# Side-chain edits in an antibody against a Bradyrhizobium cupredoxin-like protein

The target is an EfeO-type cupredoxin-like domain-containing protein from Bradyrhizobium, and the binder is an antibody Fv, numbered sequentially along each chain. All structures and outcomes here are computed predictions, and none is an experimental measurement.

Target sequence: MLVELVRKMIVAGGSLGMLLIATQVQAGGPNEICLTYANGQFDPKEPTVPADAPLTIRVKNMESKAIEFESETLKIEKVIAANSEAVLNVRAMKSGRYEFYNDFNEKARGFVNVQ

Starting design: VH: EVQLVESGGGLVQPGGSLRLSCAASRHTFSDRVMNWVRQAPGKGLEWVGEINTKANSGTTHYAESVKGRFTISRDDSKNSLYLQMNSLKTEDTAVYYCARAVQTTIKGVLFRLGLNPWGQGTTVTVSS VL: DIVMTQTPLSLSVTPGQPASISCKSSQSVLHSNGTNYLNWVLQKPGQSPQRLIYEASNRFSGVPDRFSGSGSGTDFTLKISRVEAEDVGVYYCMQGYSLITFGQGTKLEIK

The starting design sets its heavy chain against a largely acidic stretch of the target. In CDR-H1, R26 forms a salt bridge with target E72, H27 and T28 lie against target K75, T28 hydrogen-bonds to target E77, and R32 pairs with target E68 and E77. In CDR-H3, R100 also pairs with target E77, while V102 touches target F104 and L113 touches target V79. Heavy-chain E1 sits near the like charge of target E72.

The light chain meets the target's loops. Its framework residue R51 engages target D103, its Y54 and E55 hydrogen-bond to the backbone of target A66, and its N58 rests against target K65. Light-chain Y54, F60 and S61 gather around target F104.

Variant 1. Light-chain E55->D is predicted to make the antibody bind far worse than the starting design. The glutamate in CDR-L2 hydrogen-bonds to the backbone of target A66. Aspartate keeps the charge but is one carbon shorter, so it may fail to reach, although the variant has no reliable pose in which to check this. The edit is dropped.

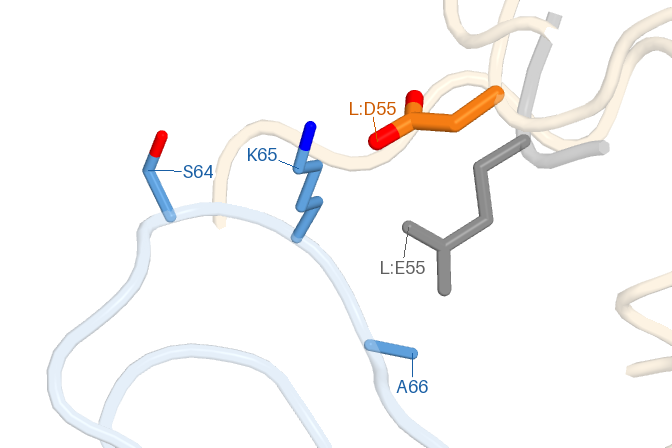
Light-chain E55->D, with the old side chain in gray, the new one in orange, and target S64, K65 and A66 in blue. Throughout, dashed lines are the polar contacts of just the one model drawn; only those that persist from model to model count as bonds in the text.

Variant 2. The takeaway for light-chain S61->Q is that predicted binding deteriorates. This CDR-L2 serine lies against target N105, and its backbone hydrogen-bonds to that of target F104. Such a close approach may leave little room for glutamine, but the new complex is too uncertain to show it. Serine stays.

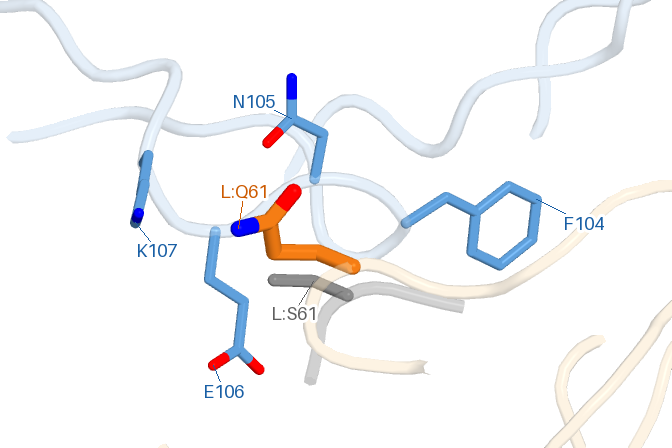
Light-chain S61->Q beside target F104, N105, E106 and K107.

Variant 3. The edit modeled here is heavy-chain R32->W, and it appears to enhance binding. Arginine forms salt bridges with target E68 and E77. Tryptophan gives these up but still lies against E77 and hydrogen-bonds to it, while heavy-chain R100 picks up a salt bridge with target E68. The indole may suit this spot because it offers both a broad surface and a hydrogen-bond donor. This becomes the best design so far.

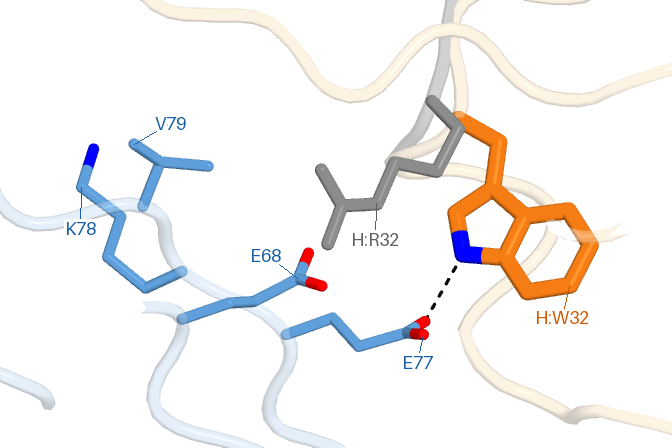
Heavy-chain R32->W beside target E68, E77, K78 and V79.

Variant 4. Heavy-chain R26->G + S57->G is expected to make the antibody bind far worse. In the best design so far, R26 forms salt bridges with target E70, E72 and E77, whereas S57 in CDR-H2 has no lasting contact. Losing the arginine is the likelier cause, but the variant cannot be placed with confidence and does not separate the edits. Neither is kept.

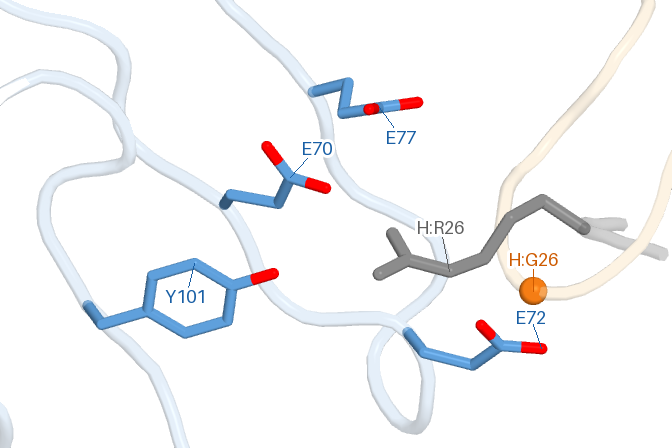
Heavy-chain R26->G, laid onto the earlier design's pose, beside target E70, E72, E77 and Y101.

Variant 5. For heavy-chain V102->K, predicted binding improves. Valine touches only target F104. Lysine keeps that contact, lies along target E68, and adds salt bridges to target E68, E70 and D103, while heavy-chain R100 settles against target E77. Lysine's hydrocarbon stem probably does the valine's job while its charged tip reaches the surrounding acids. The edit is carried forward with heavy-chain W32.

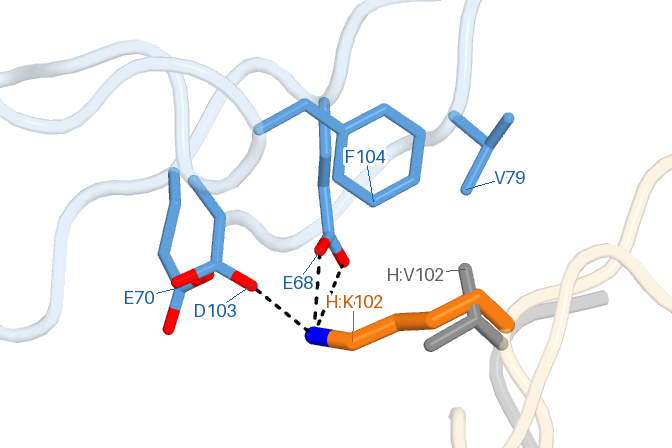
Heavy-chain V102->K beside target E68, E70, V79, D103 and F104.

Variant 6. Modeled next is light-chain F60->M, which appears to impair binding. Both side chains touch target F104, but with methionine, light-chain R51 loses its hydrogen bond to the backbone of target D103 and leans on F104. Heavy-chain R100 also stops resting on target E77. A rigid ring may organize this corner better than a flexible chain, and phenylalanine stays.

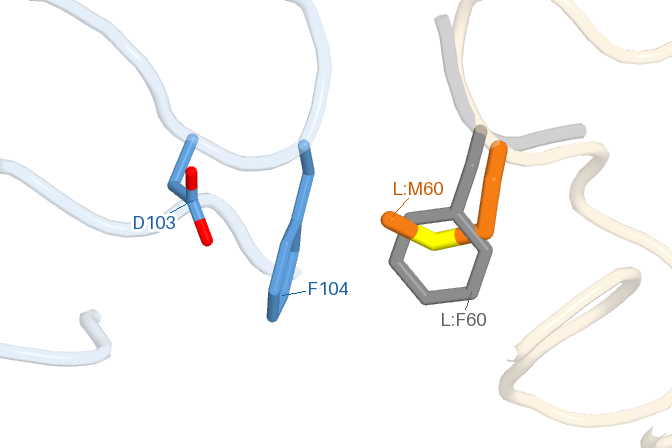
Light-chain F60->M beside target D103 and F104.

Variant 7. Heavy-chain R100->Y + light-chain Y54->V is predicted to make the antibody bind far worse. The first edit removes the charge that pairs with target E68 and E77. The second removes a framework tyrosine that lies against target A66 and F104 and hydrogen-bonds to the A66 backbone. No dependable pose emerges, and either loss could be responsible. Both edits are dropped.

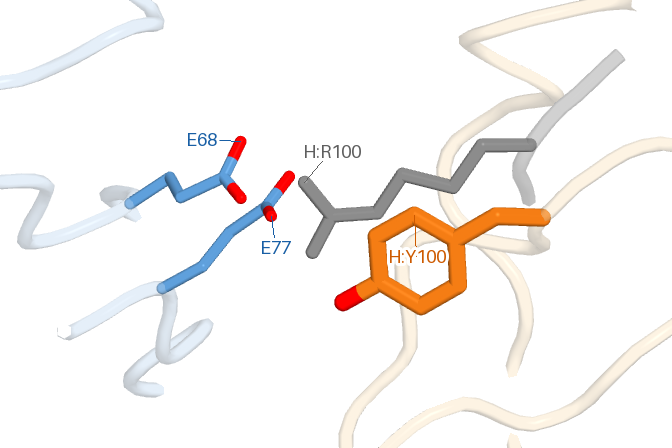
Heavy-chain R100->Y beside target E68 and E77.

Variant 8. The takeaway for heavy-chain R26->G alone is that computed binding deteriorates sharply. Glycine holds no steady contact, so the salt bridges from this position to target E70, E72 and E77 vanish. Heavy-chain T28 also loses target K75, and heavy-chain R100 its bridge to target E68. New contacts, from heavy-chain E1 to target E72 and from heavy-chain W32 and K102 to target V79, evidently do not compensate. This edit could account for variant 4 by itself, and it is discarded.

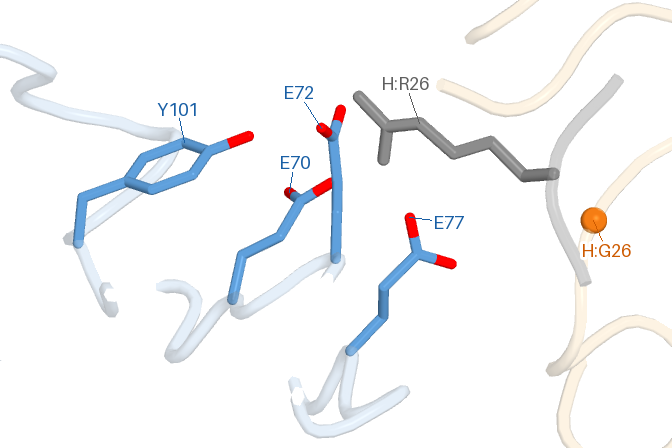
Heavy-chain R26->G beside target E70, E72, E77 and Y101.

Variant 9. When light-chain Y54->V is modeled alone, it appears to impair binding severely, enough to explain variant 7 without settling the effect of heavy-chain R100->Y. The pose is uncertain, but valine presumably can neither span target A66 and F104 nor replace the hydrogen bond to the A66 backbone. Tyrosine stays.

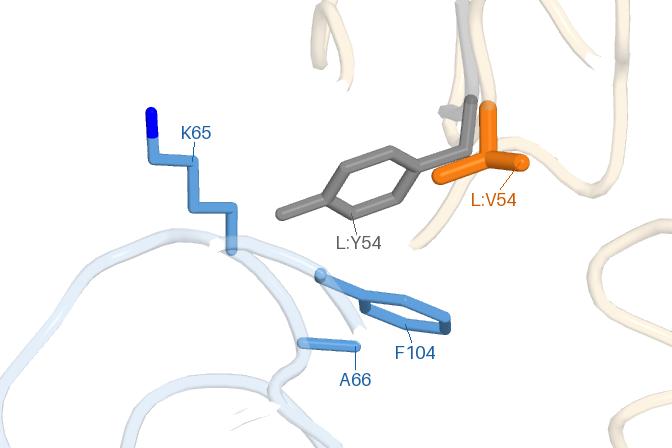
Light-chain Y54->V beside target K65, A66 and F104.

Variant 10. Light-chain Y54->N is expected to make the antibody bind worse. Asparagine loses target A66 and only grazes target F104. Light-chain E55 gains contact with target K65, while heavy-chain R100 no longer rests on target E77. A polar group seems insufficient without the ring's reach and surface, and the edit is dropped.

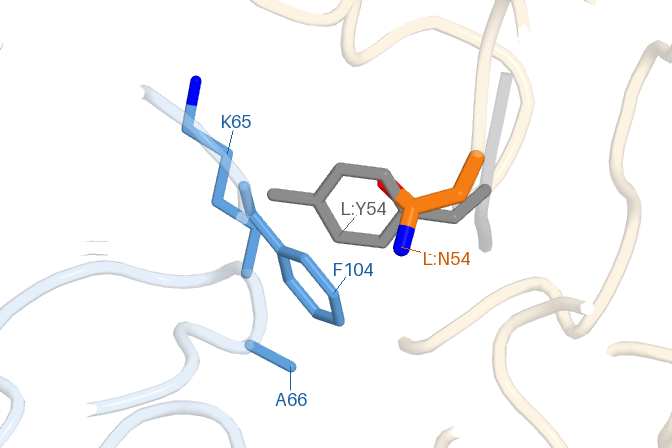
Light-chain Y54->N beside target K65, A66 and F104.

Variant 11. With light-chain E55->V, predicted binding deteriorates greatly. Valine merely brushes target K65 and cannot form glutamate's hydrogen bond to the backbone of target A66. The packing of heavy-chain R100 against target E77 is again lost. Since aspartate also fares badly, this position seems to need a hydrogen-bond acceptor at glutamate's length. Glutamate stays.

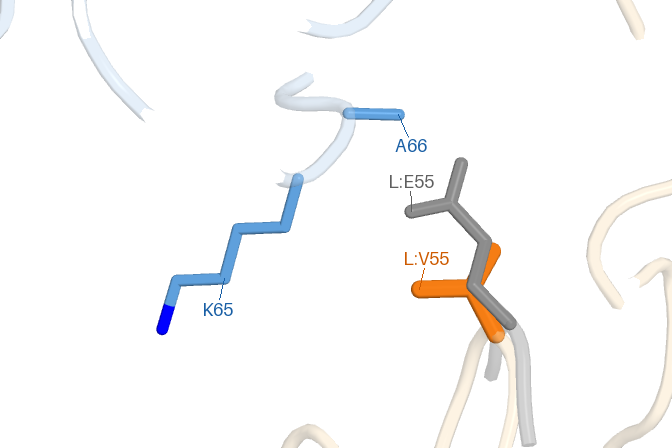
Light-chain E55->V beside target K65 and A66.

Variant 12. The edit modeled in this case is light-chain Y54->W, and it appears to impair binding. Tryptophan keeps target F104 and touches target K65, but gives up both the packing and the hydrogen bond at target A66. Together with valine and asparagine, this suggests that tyrosine's particular combination of ring and hydroxyl is what fits. The edit is not kept.

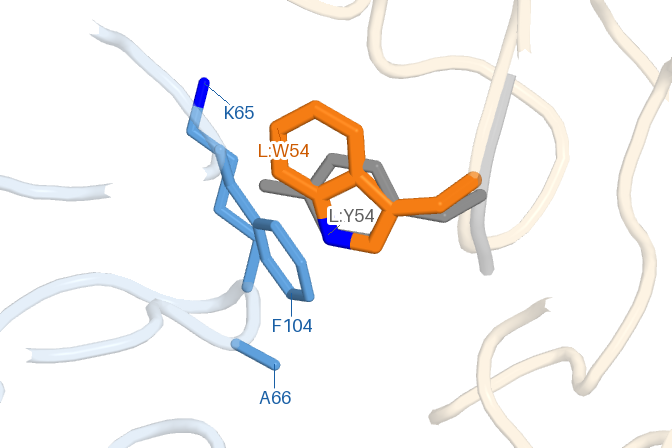
Light-chain Y54->W beside target K65, A66 and F104.

Variant 13. Heavy-chain R26->G + K102->V is predicted to make the antibody bind far worse. The edits remove the charges that pair with target E70, E72 and E77 and with target E68, E70 and D103, respectively, and the resulting pose is unreliable. The outcome agrees with variants 5 and 8, which each favor the positive residue. Neither edit is carried forward.

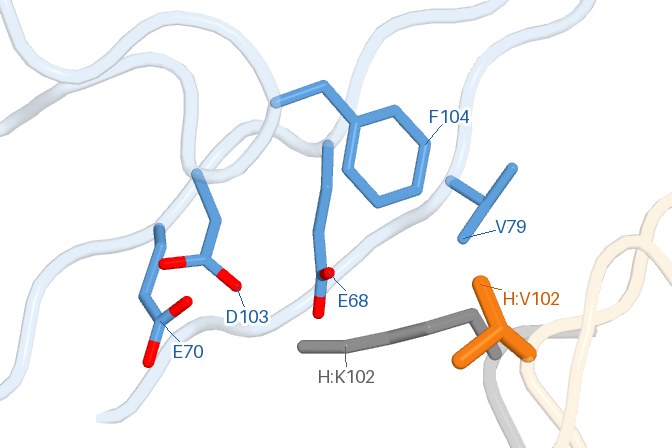
Heavy-chain K102->V beside target E68, E70, V79, D103 and F104.

Variant 14. The takeaway for heavy-chain T104->V is that predicted binding improves. This CDR-H3 threonine has no persistent contact, whereas valine nestles against target V79 and A81. The side chains are similar in shape, so replacing a hydroxyl with a methyl probably suits this nonpolar patch. Light-chain S61 also gains a hydrogen bond to the backbone of target F104. The edit joins the best design so far.

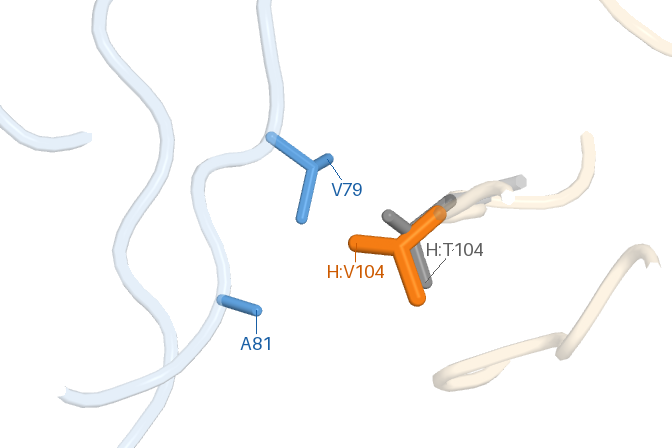
Heavy-chain T104->V beside target V79 and A81.

Variant 15. As modeled, heavy-chain R100->K appears to leave binding about the same. Lysine keeps arginine's salt bridges to target E68 and E77, although heavy-chain T28 loses its packing against E77. Either positive group seems to serve, and the best design so far remains unchanged.

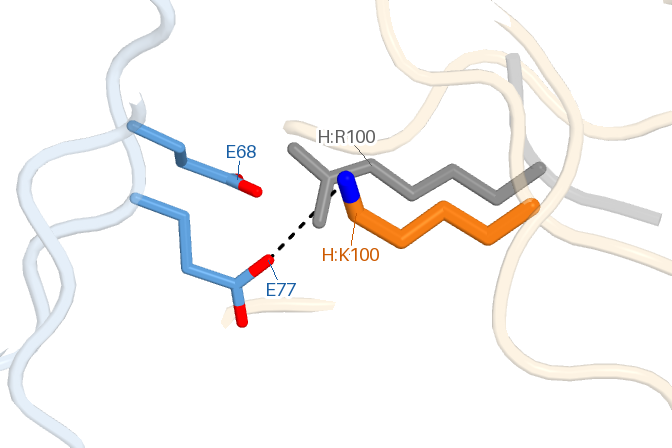
Heavy-chain R100->K beside target E68 and E77.

Variant 16. Heavy-chain R100->P + L113->Y is predicted to make the antibody bind better. Proline has no stable contact and gives up the salt bridges to target E68 and E77, but heavy-chain K102 now reaches E77 while releasing target D103. Tyrosine keeps leucine's contact with target V79 and extends to target A66. Elsewhere, light-chain E55 gains target K65, light-chain S61 trades its added hydrogen bond to target F104 for contact with target N105, and heavy-chain V104 loses target A81. The gain may come from the larger ring, a loop reshaped by proline, or both, since neither edit is tested alone. Both are kept.

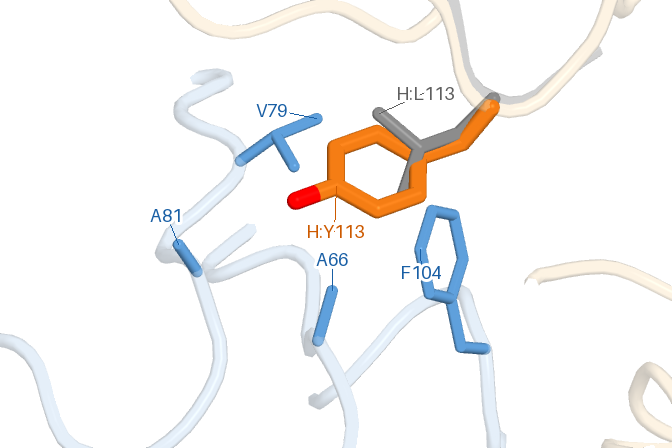
Heavy-chain L113->Y beside target A66, V79, A81 and F104.

Variant 17. With heavy-chain R26->K, predicted binding holds roughly steady. Lysine preserves the salt bridges that arginine now makes with target E70 and E77, though it no longer rests on target E72, and heavy-chain H27 loses target K75. Set beside the glycine result, this suggests that a long, positive side chain is the main requirement. Arginine stays.

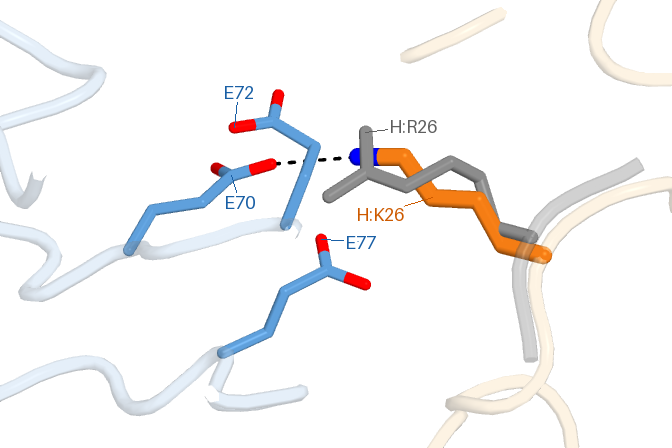
Heavy-chain R26->K beside target E70, E72 and E77.

The best design overall is variant 16, which carries heavy-chain R32->W + R100->P + V102->K + T104->V + L113->Y and the starting light chain. It is predicted to bind far better than the starting design, and its interface is modeled with confidence.

Final design: VH: EVQLVESGGGLVQPGGSLRLSCAASRHTFSDWVMNWVRQAPGKGLEWVGEINTKANSGTTHYAESVKGRFTISRDDSKNSLYLQMNSLKTEDTAVYYCAPAKQVTIKGVLFRYGLNPWGQGTTVTVSS VL: DIVMTQTPLSLSVTPGQPASISCKSSQSVLHSNGTNYLNWVLQKPGQSPQRLIYEASNRFSGVPDRFSGSGSGTDFTLKISRVEAEDVGVYYCMQGYSLITFGQGTKLEIK

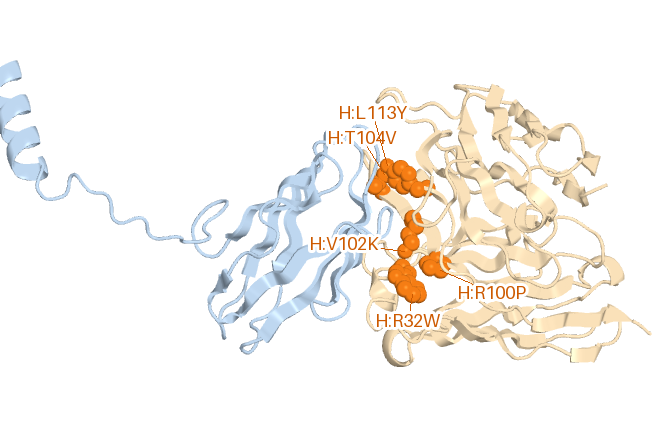
The whole final complex, with the target in pale blue, the binder in pale orange, and side chains that differ from the start as orange spheres.

Against the target's acidic cluster of E68, E70, E72 and E77, the predictions favor long, positive side chains: arginine or lysine at heavy-chain 26 and lysine at heavy-chain 102. Placement seems to matter more than total charge. Tryptophan outperforms arginine at heavy-chain 32, where it joins heavy-chain T28 in hydrogen-bonding to target E77, and heavy-chain 100 can be proline, at least alongside heavy-chain Y113. Around target V79, the predictions favor nonpolar contact, supplied by heavy-chain V104 and, in the final design, the ring of Y113.

At the target loops carrying A66 and F104, they favor light-chain Y54 and E55 for reaching the A66 backbone, the aromatic light-chain F60 against F104, and the small light-chain S61 where the backbones meet. The changes to avoid are stripping the side chain from heavy-chain 26, shortening light-chain E55, replacing light-chain Y54 even with a larger ring, swapping the ring of light-chain F60 for a flexible chain, and enlarging light-chain S61 to glutamine.